Client: The target is a CENP-V/GFA domain-containing protein.

Target sequence: MSISYSGGCACKAIRYECSAEPIFSLNCHCRDCQRATGSAYASVRIVPAPAFRIVSGEPRYHRVKSDLGHDVERGFCPDCGSPILGKIAEKPEIVLIFCGSLDDPSQYSPSMDFYTTSAQPWDFMDPALTKFAKGLPNS

Starting minibinder sequence: QPRAFSELTEGEVRALYEHYRPAYAAMFKGFGLESEEEQMENFKDVMSDFDDEVTQALVKEVQ

Predicted structure:
Amino acid sequence: MSISYSGGCACKAIRYECSAEPIFSLNCHCRDCQRATGSAYASVRIVPAPAFRIVSGEPRYHRVKSDLGHDVERGFCPDCGSPILGKIAEKPEIVLIFCGSLDDPSQYSPSMDFYTTSAQPWDFMDPALTKFAKGLPNS
Amino acid sequence: QPRAFSELTEGEVRALYEHYRPAYAAMFKGFGLESEEEQMENFKDVMSDFDDEVTQALVKEVQ
Repeated sequence: MSISYSGGCACKAIRYECSAEPIFSLNCHCRDCQRATGSAYASVRIVPAPAFRIVSGEPRYHRVKSDLGHDVERGFCPDCGSPILGKIAEKPEIVLIFCGSLDDPSQYSPSMDFYTTSAQPWDFMDPALTKFAKGLPNS
Repeated sequence: QPRAFSELTEGEVRALYEHYRPAYAAMFKGFGLESEEEQMENFKDVMSDFDDEVTQALVKEVQ
């Protein structure tokens, strides 16, 4: 019963809970994240998969091959379109939470900006965060 | 020059592991990883995806 935080989609058809602090919190400015969120970047919490559970509803997943060749599934609400989470097939031990889906997104506290070389000119970044041109190896 | 995760010394990897171990606790418990050897290998698997510059920054933070 140790629930730390919760979230879901705009229409509330999908609800989740997570019982662990994030391992990492980062903003990813790559083109895929821009398209996935319809925004300048994705705000991402990386959490242990055993601590994360969908408690109501079922996301629909869109599967893509990442730049590293990993099979990535992005979960969204089929009713309202809200992006919720991501999964990496080769890394079943983690789940990626899109932090706009948190019930209290003010608790999101990133430490790093990834893929800043892909950032759009209108993307205003917090200068206090550590900047990385990429963050993950080129494939 | 930034180093890959595989190029870190045992001491550097240990420092990262001890720093991040509380964040990984739910993962270790949920997957039934009871030995430190299993936990360390799981930690390394997750951490090795970062590029050399991120790896260098993480090591510097825990030194």

Consultant: All structures and binding changes here are computed predictions, not measurements.

Client: What does the binder mutation D45W do?

Consultant: Predicted affinity falls sharply. In the binder's second helix, D45 forms a salt bridge and a backbone hydrogen bond with target K91, although it also lies near the like-charged target E93. The mutant has no reliable bound arrangement, perhaps because a bulky, neutral ring suits this charged spot poorly.

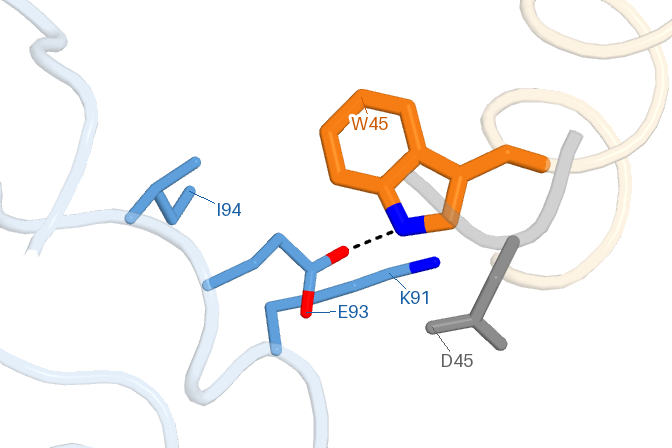
D45W near target K91, E93 and I94, with the old side chain gray, the new one orange and target residues blue. In every panel, a dashed line is a polar contact in that particular model; the text counts only contacts that most of the models share.

Client: What about S6D?

Consultant: The modelled interaction gets much weaker. Binder S6 sits in a loop with no consistent target contact, yet the mutant cannot be placed on the target with confidence. The contacts do not explain this result.

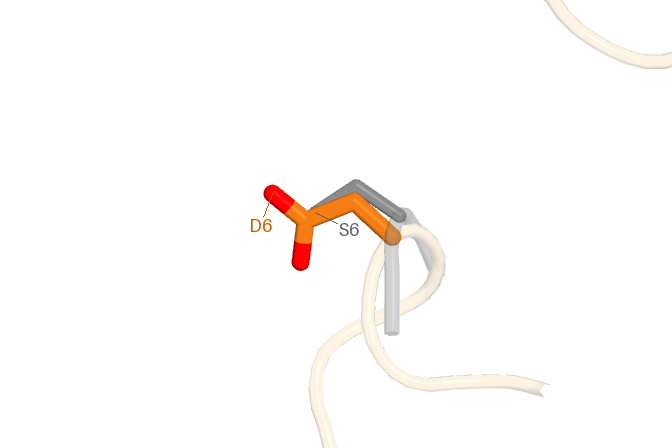
S6D overlaid on the parent's pose, with no target residue close enough to draw.

Client: And M27H, in the first helix?

Consultant: There is a large fall in predicted affinity. Binder M27 rests against target P48 and E93, whereas the mutant has no dependable docking position. Histidine's polar, rigid ring is probably a poor substitute for a flexible, nonpolar chain beside proline.

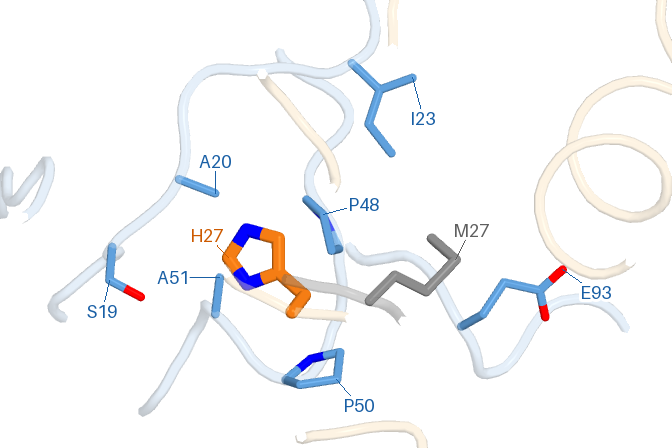
M27H with nearby target residues, including I23, P48, P50 and E93.

Client: How does F31K fare?

Consultant: It makes the modelled interaction far weaker. Binder F31, also in the first helix, lies against target P50 and E93. Lysine could in principle pair with that glutamate, but the mutant's placement is uncertain. The ring's broad packing surface seems more useful than a complementary charge.

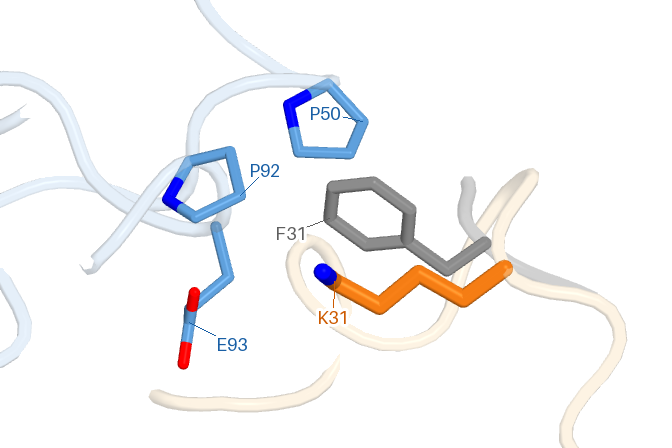
F31K overlaid on the parent's pose, beside target P50, P92 and E93.

Client: What happens with M27I?

Consultant: Predicted affinity rises greatly, and this mutant becomes the parent sequence. Isoleucine touches target P48 and E93 just as methionine does, while binder N42 gains a hydrogen bond to that same E93. The shorter, branched side chain may fit more snugly and let the neighboring polar groups meet.

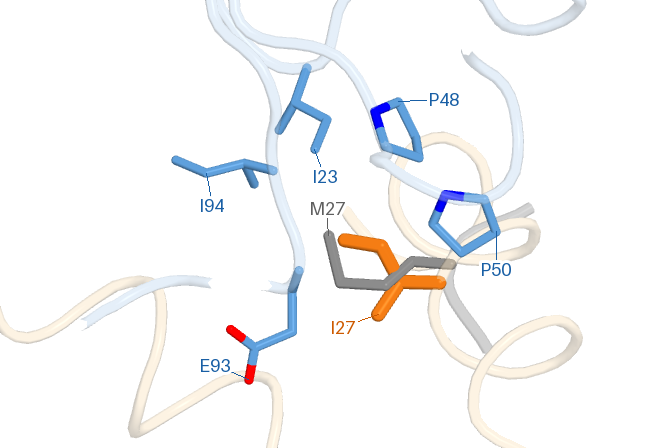
M27I among target I23, P48, P50, E93 and I94.

Client: From that parent, what does I27Y do?

Consultant: The modelled interaction weakens greatly. Binder I27 packs against target P48 and E93, but tyrosine yields no trustworthy complex. Its long aromatic side chain may need more room than the site offers.

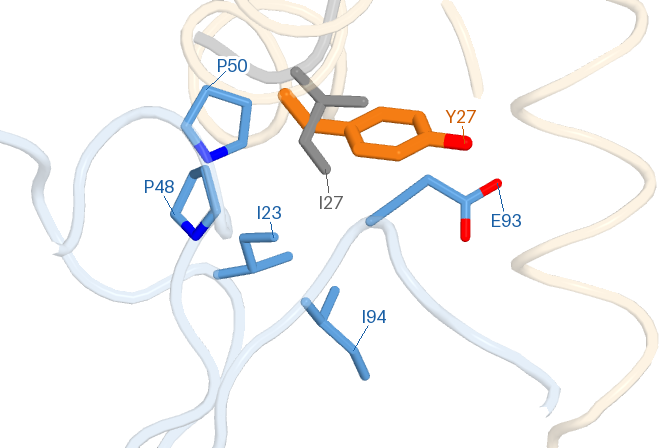
I27Y overlaid on the parent's pose, near target I23, P48 and E93.

Client: And E53V, in the third helix?

Consultant: Predicted affinity falls steeply. Both glutamate and valine contact target F132, so the contacts alone give no explanation. Valine's lower tendency to form helices, or the loss of glutamate's charge and reach, could contribute.

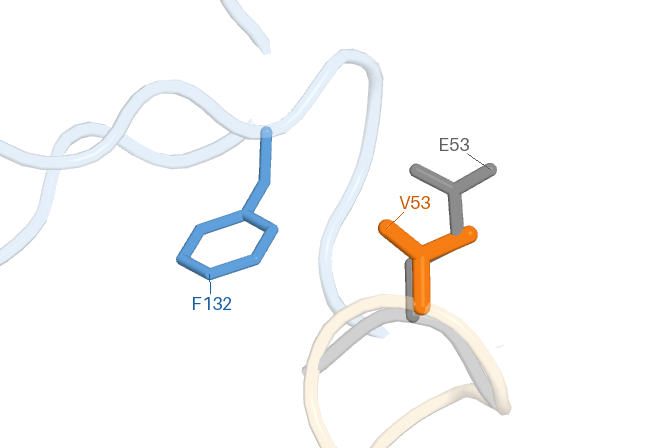
E53V beside target F132.

Client: What comes of S48Y?

Consultant: The modelled interaction gets weaker. Binder S48, in the second helix, only grazes target K91, and tyrosine finds no lasting partner. Binder D45 also loses its salt bridge to target K91, along with its unfavorable closeness to target E93. The larger ring may disturb this charged cluster without adding useful packing.

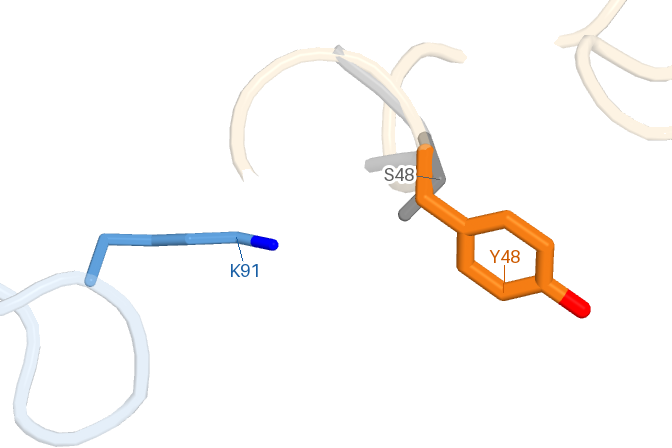
S48Y near target K91.

Client: How about Y24F?

Consultant: Predicted affinity rises, so Y24F joins M27I in the parent sequence. Either ring at this first-helix position lies against target I23. The mutation removes only a hydroxyl, which suggests that a wholly nonpolar ring better suits this hydrophobic neighbor.

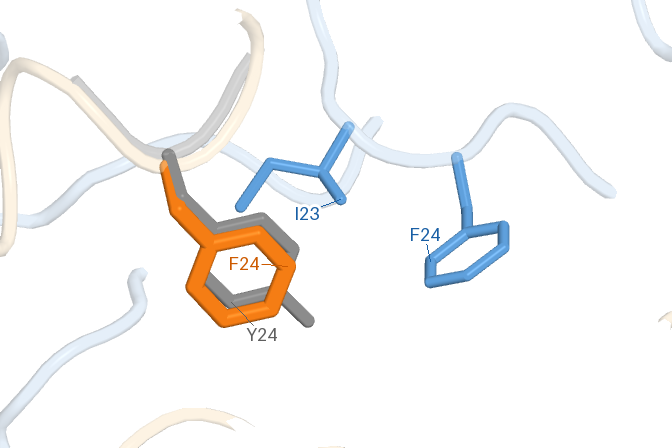
Binder mutation Y24F beside the target's I23 and F24.

Client: With Y24F in place, what does I27Y do?

Consultant: It produces a large fall in predicted affinity here too. Isoleucine's contacts with target P48 and E93 give way to an uncertain binding arrangement. Removing the nearby hydroxyl apparently does not make room for tyrosine.

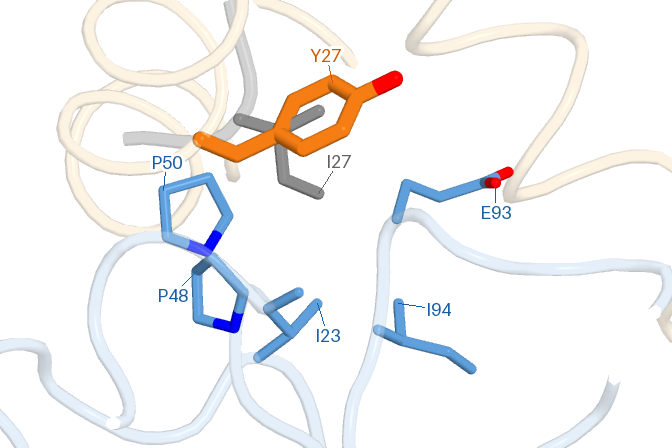
I27Y with target I23, P48, P50, E93 and I94.

Client: And I27F?

Consultant: The modelled interaction becomes much weaker. No convincing complex replaces the one in which binder I27 meets target P48 and E93. Phenylalanine has no hydroxyl, so polarity alone is unlikely to be the problem. Histidine, tyrosine and phenylalanine together point to a poor fit for rings.

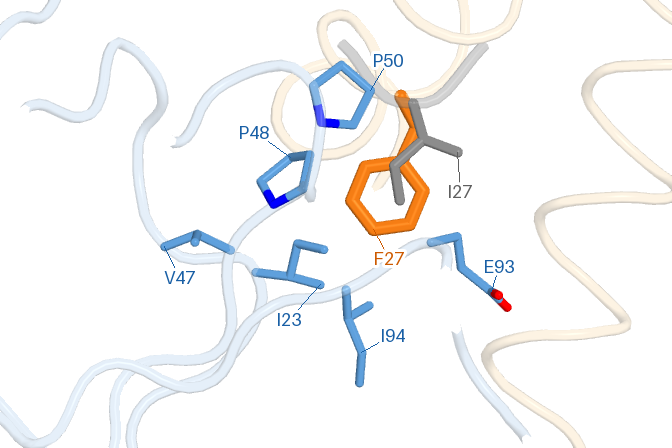
I27F among target residues including V47, P48, P50 and E93.

Client: What about returning to methionine with I27M?

Consultant: Predicted affinity falls, and isoleucine stays. Methionine still reaches target P48 and E93, but the hydrogen bond from binder N42 to target E93 disappears. That bond accompanies isoleucine in both comparisons, supporting the idea that side-chain shape here influences a neighboring contact.

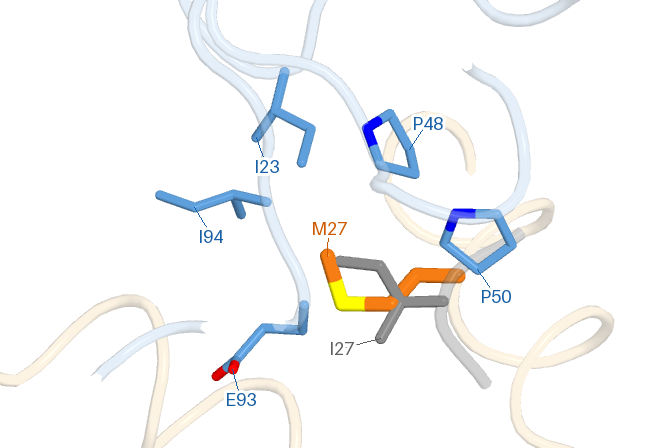
I27M near target I23, P48, P50, E93 and I94.

Client: What is the effect of F50M?

Consultant: A far weaker modelled interaction. Binder F50, in the loop between the second and third helices, spans target F24, F114 and L136. Methionine keeps only target F24. The binder also loses the D45 salt bridge to target K91, D49 packing with target L68 and V54 packing with target G135. The ring probably anchors this whole stretch against the hydrophobic patch.

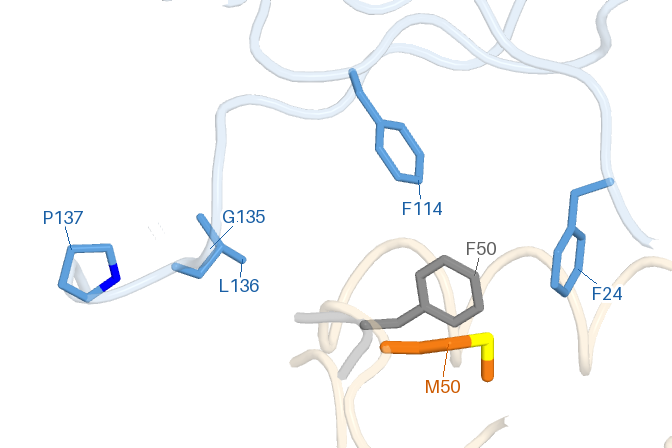
F50M with target F24, F114, G135, L136 and P137.

Client: How does V54W turn out?

Consultant: Predicted affinity drops a long way. From the third helix, binder V54 nestles against target F114, F132 and G135. The mutant has no well-defined placement, plausibly because tryptophan overfills a space that fits valine.

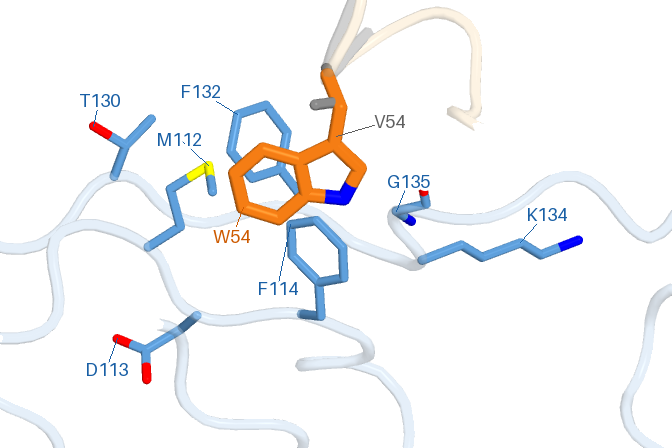
V54W overlaid on the parent's pose, near target M112, F114, F132 and G135.

Client: And F31Y?

Consultant: Predicted affinity is essentially unchanged, and the parent sequence keeps F31. Tyrosine preserves the packing against target P50 and E93 and adds a hydrogen bond to the backbone of target P92. That bond may only repay the cost of taking the hydroxyl out of water.

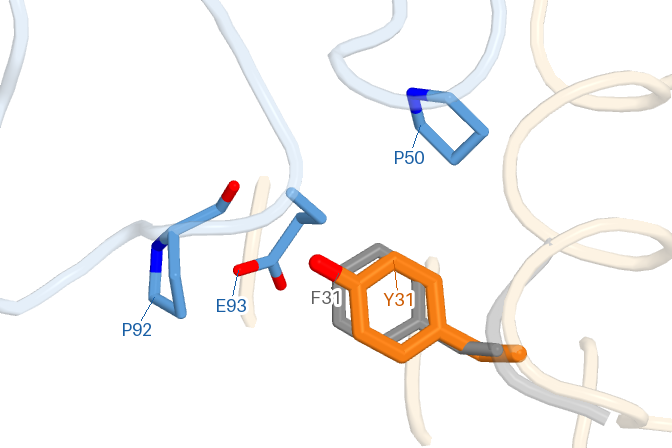
F31Y beside target P50, P92 and E93.

Client: What does A26V do?

Consultant: It greatly weakens the modelled interaction. Binder A26, in the first helix, sets its methyl group against target P48, and with valine the docking becomes unreliable. Branching may crowd this close approach or strain the helix.

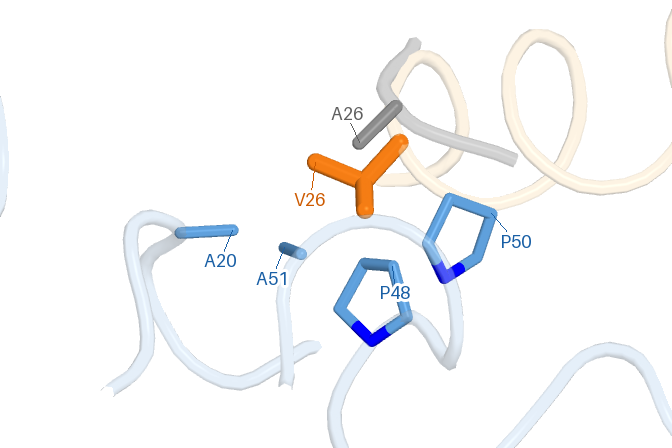
A26V overlaid on the parent's pose, near target A20, P48, P50 and A51.

Client: What about A26F at the same position?

Consultant: Predicted affinity falls heavily. Phenylalanine retains alanine's contact with target P48 and also reaches target A20 and A51, so touching more residues does not guarantee a benefit. Taken with valine, this suggests that the helix needs a small side chain here to sit close.

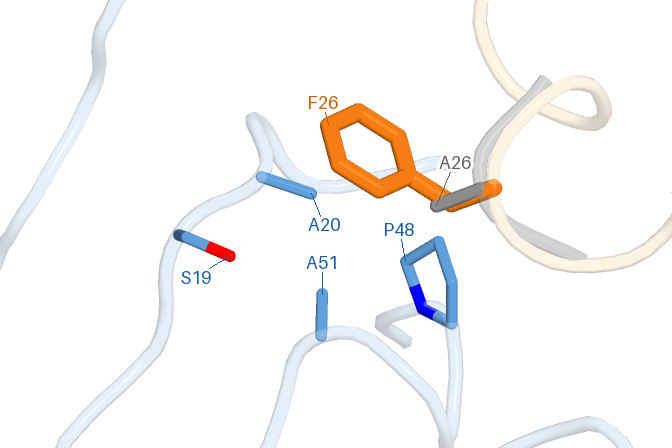
A26F with target S19, A20, P48 and A51.

Client: How does A23K fare?

Consultant: The modelled interaction gets stronger, and A23K enters the parent sequence. Both alanine and lysine at this first-helix position touch target I23. Lysine's long hydrocarbon stem may offer more packing surface while its charge stays in water, but no new contact confirms that explanation.

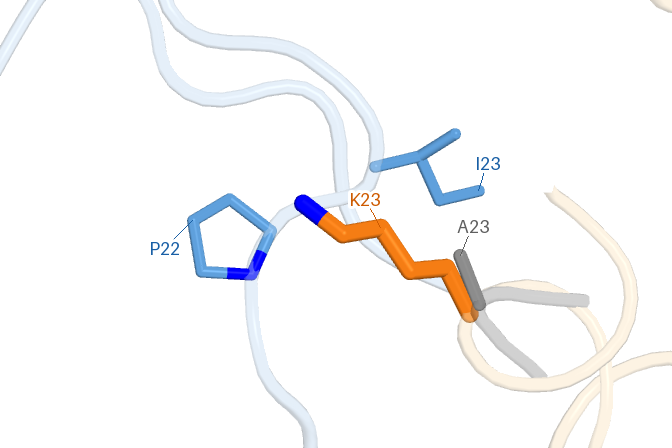
Binder mutation A23K beside target P22 and I23.

Client: Which sequence ranks highest overall?

Consultant: The one combining A23K, Y24F and M27I. Its predicted affinity is far above that of the starting sequence, and its interface is modelled with confidence.

Final sequence: QPRAFSELTEGEVRALYEHYRPKFAAIFKGFGLESEEEQMENFKDVMSDFDDEVTQALVKEVQ

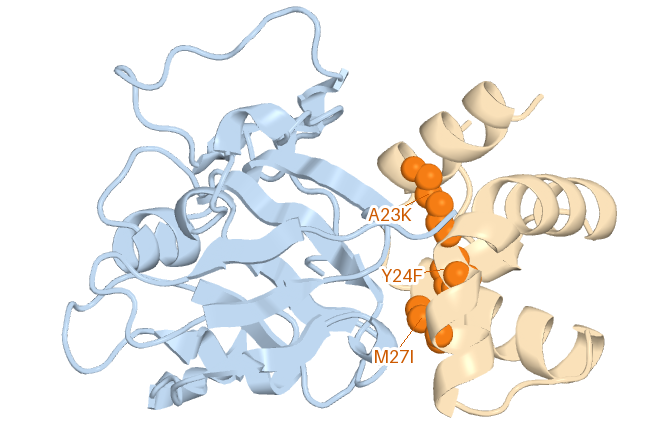
The whole final complex, with the target pale blue, the binder pale orange and side chains that differ from the start as orange spheres.

Client: So what does this target want from a binder?

Consultant: The predictions favor closely fitted, mostly nonpolar packing. Along the binder's first helix, that means K23 and F24 against target I23, a small A26 against target P48, a branched I27 against target P48 and E93, and phenylalanine or tyrosine at position 31 against target P50 and E93.

Further along, they favor an aromatic binder F50 on target F24 and F114, a compact V54 against target F114, F132 and G135, and glutamate over valine at binder position 53. Binder Y20, M47 and L58 also cover target F24, and binder A57 meets target F132, though no mutant tests these positions.

Polar contacts complete the modelled interface. Binder N42 hydrogen-bonds to target E93, and binder D51 to the backbone of target G135. Target K91 takes a salt bridge from binder D49 and a backbone hydrogen bond from binder D45, whose own salt bridge is absent from the final complex.

On the binder, the predictions argue against rings at 27, larger residues at 26, lysine at 31, methionine at 50, bulky aromatics at 45, 48 or 54, and aspartate at 6. They favor a side chain that fits its site over one that simply adds contacts.